# Mutating a nanobody against an anti-sigma factor antagonist

Our target is an anti-sigma factor antagonist from Negativicutes.

Target sequence: MHYGDKKEKNGSALTLTLIGKLSVLEAKELSKVVDEELSDVNDLTLDLKELTYVSSAGLRVLLTAQNIMDDAGGTMKLLNVSPFIMDVLKLTGFNKFMNIEN

Starting nanobody, numbered sequentially along the chain: EVQLVESGGGLVQPGGSLRLSCAASGFNAVLLRMYWVRQAPGKGLEWVSEINMRGGSTKYADSVEGRFTISRDNAKNTLYLQMNSLRPEDTAVYYCAKIERIPKLGIYFIDSRGQGTLVTVSS

Here is the predicted structure of the unmutated complex.
């Protein structure tokens, strides 16, 4: 876990709170969490309230997580997406397939 | 680092059988849908089979259904393709693949594949 990030698991629901930047190094750490923690998860929530930046590497991990959740028959959603991060999601087309709840 | 290593190919007579293996490392393949694709000489890639590694559901191309069986060993992070009743048109390099999808847009791209294993079906 990157310093400042949080993981809250309740049964088959997992919430990851991402804080700061999701750059190359943070994306690698998130990818490890995704690999290690999603096998029994049906409802994945990413709380982006404190997220200030996302790299292309970070976006790729979000795509992989979405594919994992779709294959599980579960759900994934993004919460509290800032205007800046929302602009990145729109420019990349991620807003078209991700479930965003602000 | 993601690696996929295919094995089990060889020369076999028509009507024969082979079992291909794909060893996956650097990612947890059990969370994903995995694929066998093939490339015959002078042709493009052809989708052969897929398995949801988590749920175990399978699909096959019409040309191989009833003859090929995709399976998994999640403890070994390994994918298999049992090929029976082989025909000369099954001659190809076979690859296992991790394919990413853009949901709702029907767009697929190969994220990773191995070097392939050659299957030759010939008298």
């Amino acid at each position: 876990m990157h310093y400042g990030d949080k993981k809250e698991k309740n049964g088959s629901a997992l919430t990851l709170t991402l804080i700061g930047k999701l750059s190359v190094l943070e994306a690698k750490e998130l990818s490890k969490v995704v690999d290690e923690e999603l096998s029994d998860v049906n409802d994945l929530t990413l709380d982006l309230k404190e997220l200030t930046y996302v790299s292309s590497a970070g976006l790729r991990v979000l795509l992989t997580a979405q594919n994992i959740m779709d294959d599980a028959g579960g759900t994934m959603k993004l919460l509290n997406v800032s205007p800046f991060i929302m602009d990145v999601l729109k420019l990349t087309g991620f807003n078209k397939f991700m479930n965003i709840e602000n | 680092e993601v690696q996929l290593v295919e094995s089990g190919g060889g020369l076999v007579q028509p009507g024969g059988s082979l079992r291909l293996s794909c060893a996956a490392s650097g990612f947890n393949a059990v969370l994903l849908r995995m694929y066998w694709v093939r490339q015959a000489p002078g042709k493009g890639l052809e989708w052969v089979s897929e398995i949801n590694m988590r749920g175990g559901s399978t699909k096959y191309a019409d040309s191989v259904e009833g003859r090929f069986t995709i399976s998994r060993d999640n403890a070994k992070n390994t994918l298999y393709l049992q090929m029976n009743s082989l025909r000369p048109e099954d001659t190809a390099v076979y690859y296992c693949a991790k394919i990413e999808r853009i949901p709702k847009l029907g767009i697929y791209f190969i994220d990773s594949r191995g070097q392939g294993t050659l299957v030759t079906v010939s008298s």

Every structure and outcome here comes from a computer prediction, and none is measured in the lab.

## Candidate 1: position 101

We begin in the binder's CDR3, mutating arginine 101 to serine. The arginine rests against the target's Asn67, hydrogen-bonds with it, and forms a salt bridge with the target's Asp71.

Predicted affinity decreases, so the starting nanobody remains our working design. The candidate has no reliable placement on the target, probably because serine offers neither arginine's reach nor its charge.

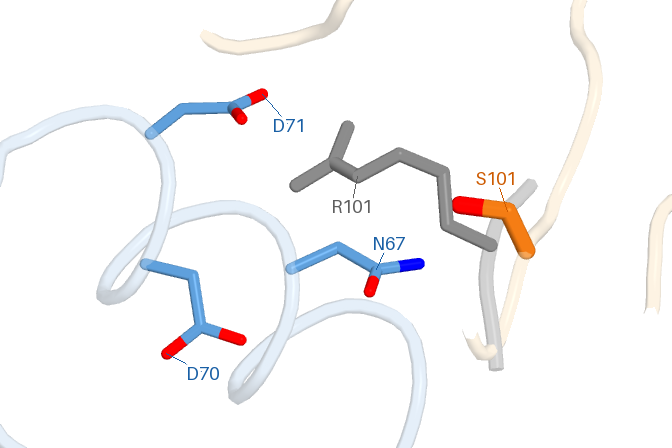
Binder arginine 101 to serine, with the old side chain gray, the new one orange, and target Asn67, Asp70 and Asp71 blue. In every panel, a dashed line is a polar contact in that particular model; the text follows the consensus of the predictions, so the two can differ.

## Candidate 2: positions 28, 54 and 101

Next we mutate asparagine 28 to aspartate, arginine 54 to lysine and arginine 101 to tyrosine. The asparagine hydrogen-bonds to the target's backbone at Asp35, and Arg54 does so at Leu38, Ser39 and Val41. Arg101 holds target Asn67 and Asp71.

This is predicted to weaken binding greatly, and we discard it. The pose is uncertain, but losing the salt bridge and placing an acid near target Asp35 could both contribute.

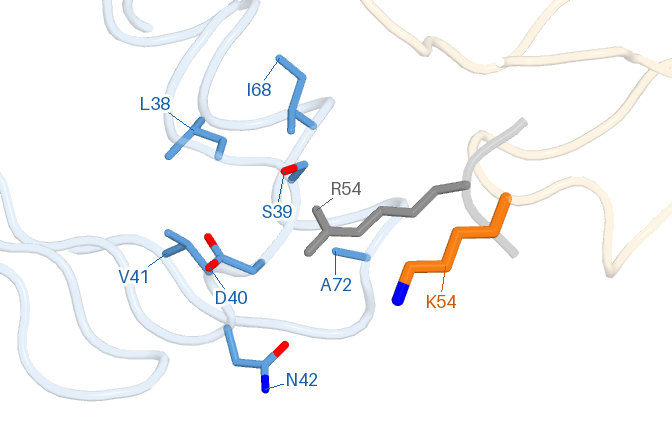
Arginine 54 to lysine, overlaid on the earlier pose near target Leu38, Ser39 and Val41.

## Candidate 3: positions 31, 33 and 100

Now take leucine 31 to lysine, arginine 33 to histidine and glutamate 100 to tyrosine. The leucine nestles among target Asp35, Leu38, Ser39 and Ile68, and the arginine pairs with target Asp71. The glutamate only grazes the target helix from Arg60 to Asn67.

Predicted binding is sharply reduced, and the working design stays. No dependable structure emerges. Plausibly, lysine brings charge into a partly greasy patch, while histidine cannot maintain the salt bridge.

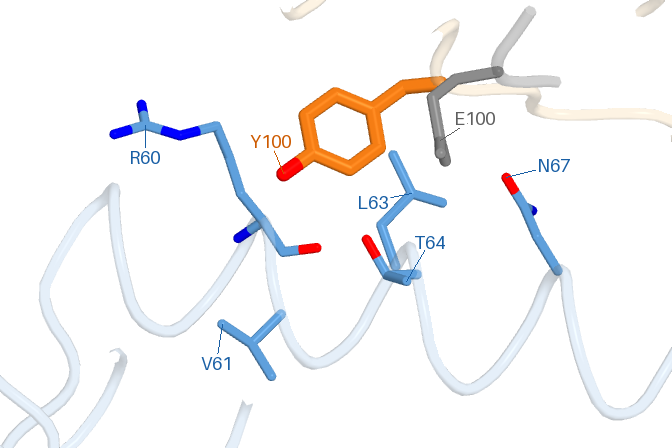
Glutamate 100 to tyrosine, beside target Arg60, Leu63, Thr64 and Asn67.

## Candidate 4: positions 101, 104 and 109

Within CDR3, we mutate arginine 101 to asparagine, lysine 104 to tyrosine and phenylalanine 109 to aspartate. On the target, the arginine engages Asn67 and Asp71, the lysine brushes Lys96 and Phe97, and the phenylalanine leans on Arg60 and Leu63.

The combination is computed to be highly unfavorable and is dropped. Without a trustworthy pose, we can only suspect the cost of removing a salt bridge and an aromatic contact together.

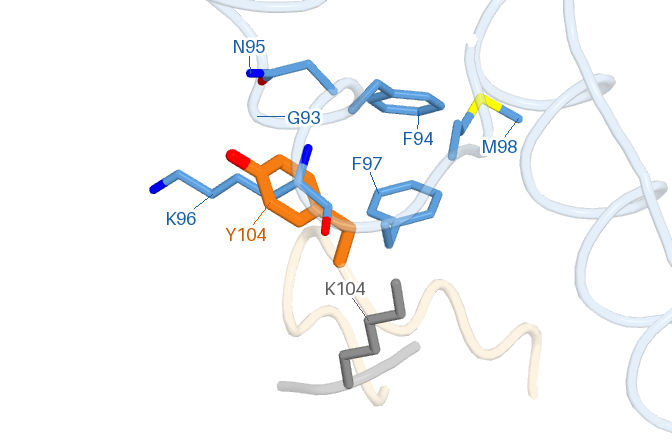
Lysine 104 to tyrosine, superimposed on the earlier pose by target Lys96 and Phe97.

## Candidate 5: positions 101 and 103

Here we have arginine 101 to histidine and proline 103 to arginine. The original arginine bridges to target Asp71, and the proline lies against target Phe97.

Predicted affinity decreases steeply, so neither mutation is kept. The binding geometry is unresolved, but an arginine farther along the loop apparently cannot stand in for Arg101. Losing proline may also loosen the loop.

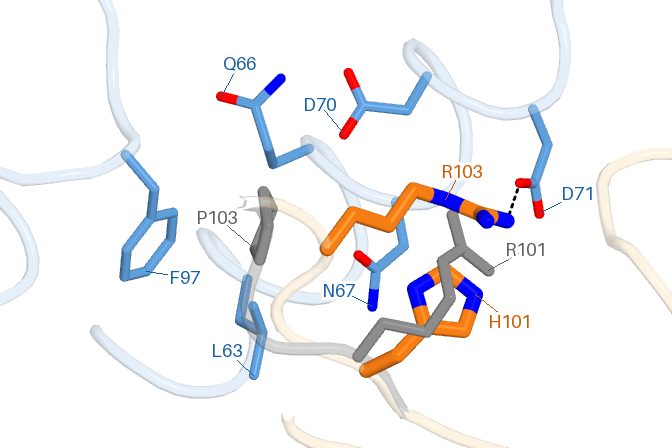
Arginine 101 to histidine and proline 103 to arginine, with target Asn67, Asp71 and Phe97.

## Candidate 6: positions 32 and 54

Consider leucine 32 to isoleucine in CDR1, with arginine 54 to phenylalanine in CDR2. The leucine touches target Ile68, and the arginine hydrogen-bonds to the target backbone around Ser39.

The pair is expected to reduce affinity substantially, and we leave it behind. It yields no convincing pose. Phenylalanine's ring cannot donate those hydrogen bonds, and isoleucine branches differently from leucine, so either could be responsible.

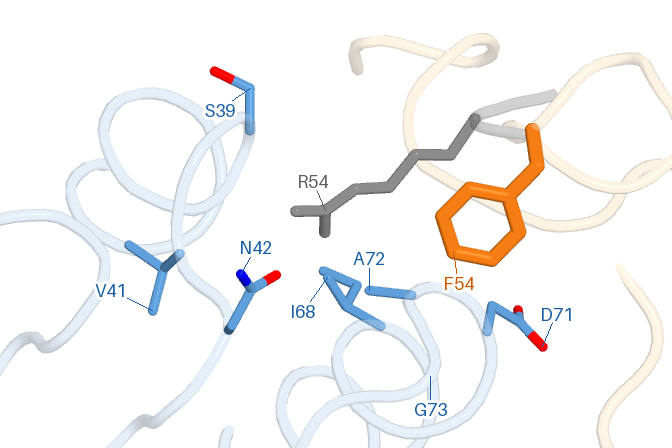
Arginine 54 to phenylalanine, laid onto the earlier pose near target Ser39, Val41 and Ala72.

## Candidate 7: position 101

What about arginine 101 to glutamate on its own? Recall that this arginine meets target Asn67 and Asp71.

Predicted binding is greatly reduced, and the arginine stays. The complex cannot be modelled with confidence, but glutamate would likely repel target Asp71. That fits a heavier penalty than we see with neutral serine.

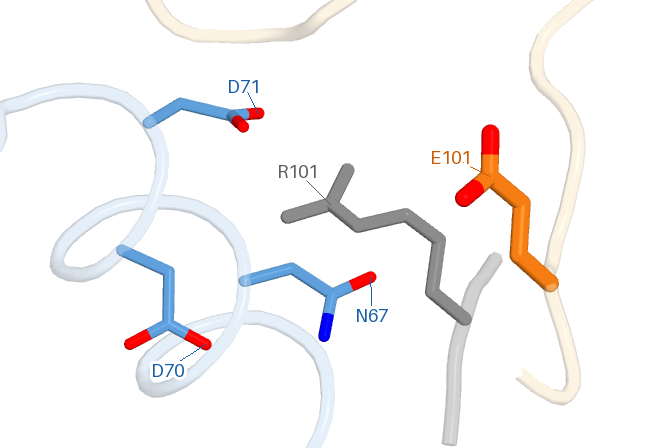
Arginine 101 to glutamate, overlaid on the earlier pose beside target Asn67, Asp70 and Asp71.

## Candidate 8: position 52

In CDR2, we mutate asparagine 52 to lysine. The asparagine hydrogen-bonds to the backbone of target Asp71.

Predicted affinity increases, and this becomes the working design. Lys52 lies against that aspartate, while binder Arg54 gives up its hydrogen bonds to target Leu38 and Val41 and its contact with Ala72. The contacts alone do not explain the gain. Extra positive charge near the aspartate may help, although no new salt bridge appears.

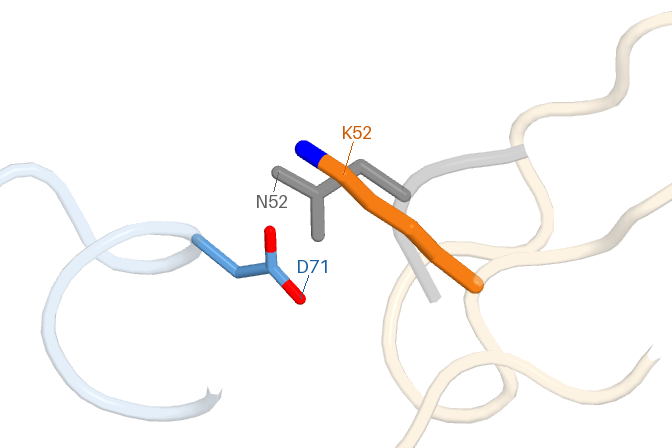
Asparagine 52 to lysine, next to target Asp71.

## Candidate 9: positions 52, 110 and 111

From there we mutate lysine 52 to asparagine, isoleucine 110 to leucine and aspartate 111 to glutamate. The lysine touches target Asp71, the isoleucine has no consistent partner, and the aspartate forms a salt bridge with target Arg60.

The set is computed to be unfavorable, so we keep the working design. Asn52 touches target Asp71 and regains its backbone hydrogen bond, and Arg54 again meets target Ala72. Leu110 and Glu111 make no lasting contact. Undoing the lysine probably costs something, as may the lost bridge.

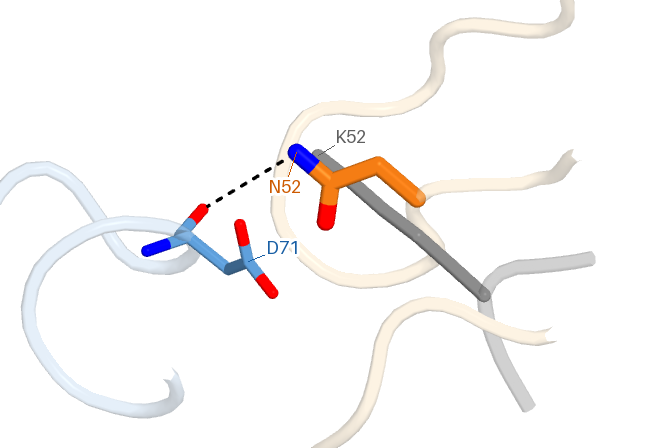
Lysine 52 to asparagine, next to target Asp71.

## Candidate 10: position 33

Now we mutate only arginine 33 to glycine. This CDR1 arginine sits against target Asp71 and forms a salt bridge with it.

The mutation is predicted to weaken binding severely and is not retained. No credible pose remains. This points to Arg33 itself as important, probably through its charge pairing, though glycine could also make the loop floppier.

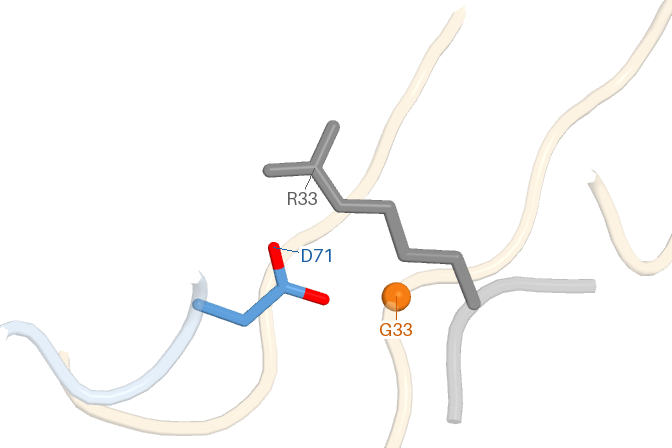
Arginine 33 to glycine, shown with target Asp71.

## Candidate 11: positions 33, 101 and 109

This candidate combines arginine 33 to tyrosine, arginine 101 to leucine and phenylalanine 109 to glutamine. Both arginines pair with target Asp71, and the phenylalanine contacts target Leu63.

Predicted affinity decreases markedly, and we carry none of them forward. The placement is unreliable, plausibly because neither tyrosine nor leucine can complement the aspartate's charge.

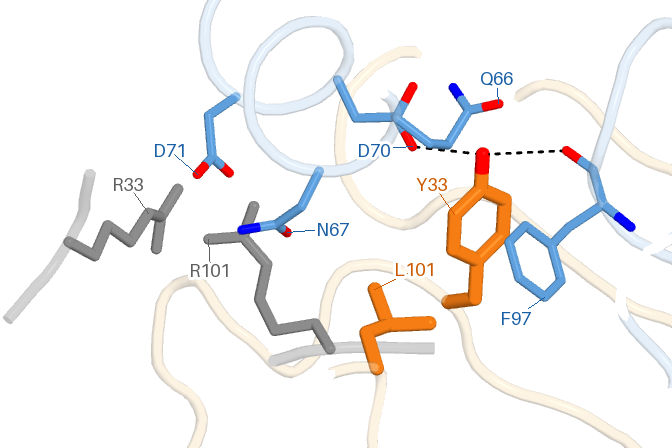
Arginine 101 to leucine and arginine 33 to tyrosine, with target Asn67, Asp70 and Asp71.

## Candidate 12: positions 31 and 54

Next come leucine 31 to asparagine and arginine 54 to lysine. The leucine contacts target Leu38, Ser39 and Ile68, while the arginine touches that serine and hydrogen-bonds to its backbone.

Together they are expected to reduce affinity greatly, so the working design stands. We have no firm pose to inspect. Polar asparagine may suit the hydrophobic patch poorly, but the shorter reach of lysine could matter too.

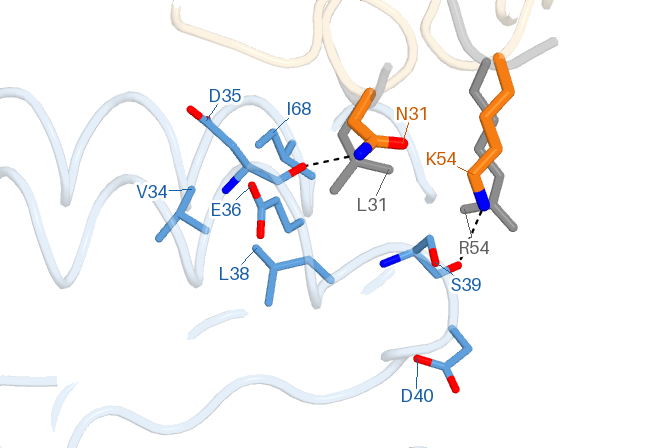
Leucine 31 to asparagine and arginine 54 to lysine, near target Leu38, Ser39 and Ile68.

## Candidate 13: positions 33 and 111

We turn to arginine 33 to glutamine and aspartate 111 to tyrosine. The old residues form salt bridges with target Asp71 and Arg60, respectively.

This is computed to be strongly unfavorable, and we set it aside. Its structure is uncertain, but both replacements are neutral. Given the glycine result, losing Arg33 might be explanation enough.

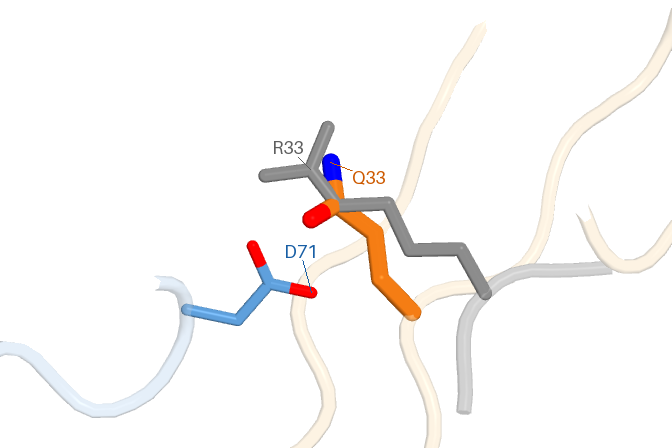
Arginine 33 to glutamine, shown with target Asp71.

## Candidate 14: positions 55 and 100

Here the mutations are glycine 55 to aspartate and glutamate 100 to leucine. The CDR2 glycine has no regular target contact. In the working design, the CDR3 glutamate lies against target Leu63 and Thr64 and hydrogen-bonds to the threonine.

Predicted binding is improved, and both mutations join the working design. Leu100 touches the same residues without the hydrogen bond, while Asp55 finds no steady partner. A nonpolar side chain probably suits target Leu63 better than a charge does, though neither mutation is tested alone.

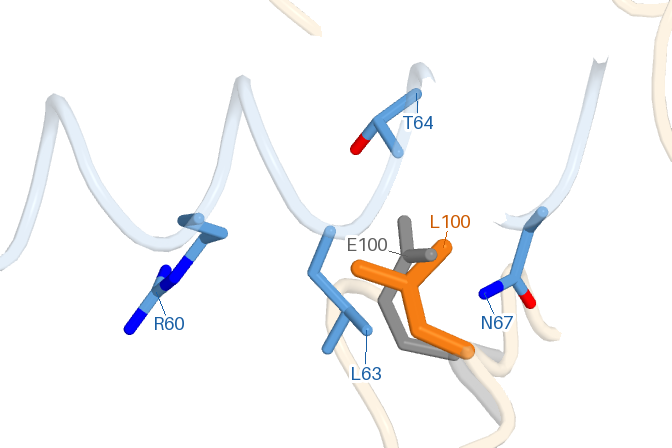
Glutamate 100 to leucine, beside target Arg60, Leu63, Thr64 and Asn67.

## Candidate 15: positions 52 and 103

Now we pair lysine 52 to asparagine with proline 103 to leucine. At this stage the lysine both touches target Asp71 and hydrogen-bonds to its backbone, and the proline rests on target Phe97.

The pair is predicted to weaken binding, so neither is adopted. Asn52 only skims target Asp71, and Leu103 meets target Asp70 instead of Phe97. Binder Arg33 gains a backbone hydrogen bond to target Asp71, and Arg54 now touches it too, but these gains apparently do not compensate.

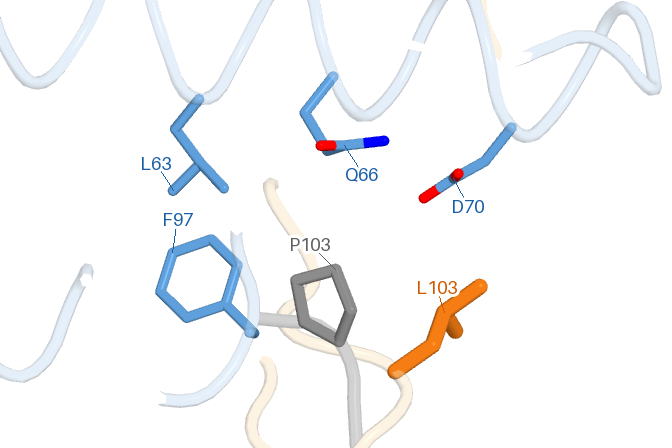
Proline 103 to leucine, among target Leu63, Gln66, Asp70 and Phe97.

## Candidate 16: positions 32, 58 and 104

We mutate leucine 32 to tyrosine, threonine 58 to serine and lysine 104 to alanine. The leucine contacts target Ile68, the threonine has no stable partner, and the lysine now lies against target Phe97.

This set is expected to enhance affinity, and we keep it. Tyr32 spans target Thr64 and Ile68, while Ser58 and Ala104 make no persistent contact. Binder Asn28 trades its earlier contacts with target Asp35 for a hydrogen bond from its own backbone. Tyrosine's broader coverage of the helix is a plausible cause, but we cannot separate the mutations.

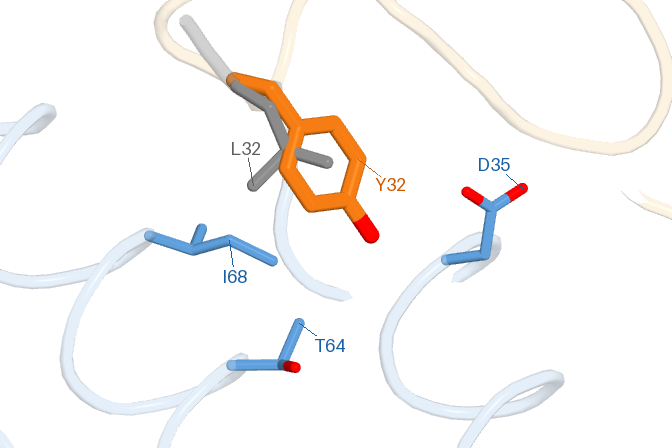
Leucine 32 to tyrosine, with target Asp35, Thr64 and Ile68.

## What this target wants

Candidate 16 is the best design overall, with predicted binding greatly improved over the start. It carries leucine 32 to tyrosine, asparagine 52 to lysine, glycine 55 to aspartate, threonine 58 to serine, glutamate 100 to leucine and lysine 104 to alanine.

Final sequence: EVQLVESGGGLVQPGGSLRLSCAASGFNAVLYRMYWVRQAPGKGLEWVSEIKMRDGSSKYADSVEGRFTISRDNAKNTLYLQMNSLRPEDTAVYYCAKILRIPALGIYFIDSRGQGTLVTVSS

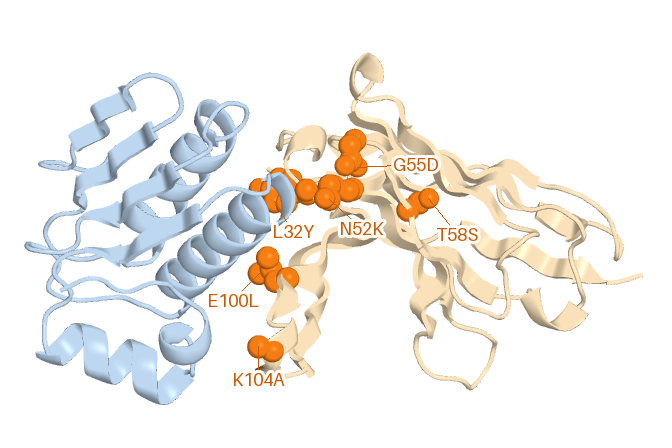
The whole final complex, with the target pale blue, the binder pale orange, and side chains that differ from the start as orange spheres.

Above all, the predictions favor long, positive side chains around target Asp71. Binder Arg33 and Arg101 form salt bridges with it, Lys52 reaches its backbone, and Arg101 also holds target Asn67. Single mutations support each of these binder positions.

The predictions also favor hydrophobic or aromatic side chains over the neighboring surface. Binder Leu31 and Tyr32 cover target Ile68, while binder Leu100, Ile102 and Phe109 gather on target Leu63, with Ile102 also reaching target Phe97. Polar links complete the interface, from binder Asn28, Arg54 and Asp111 to target Asp35, Ser39 and Arg60, respectively. This evidence is softer, because Ile102 is never mutated and the others change only in combinations.

For predicted affinity, then, avoid removing the arginines at 33 and 101, and especially avoid an acid at 101. Be wary of polar replacements at 31 and 109, and do not assume that a swap preserving charge at 54 or 111 is harmless.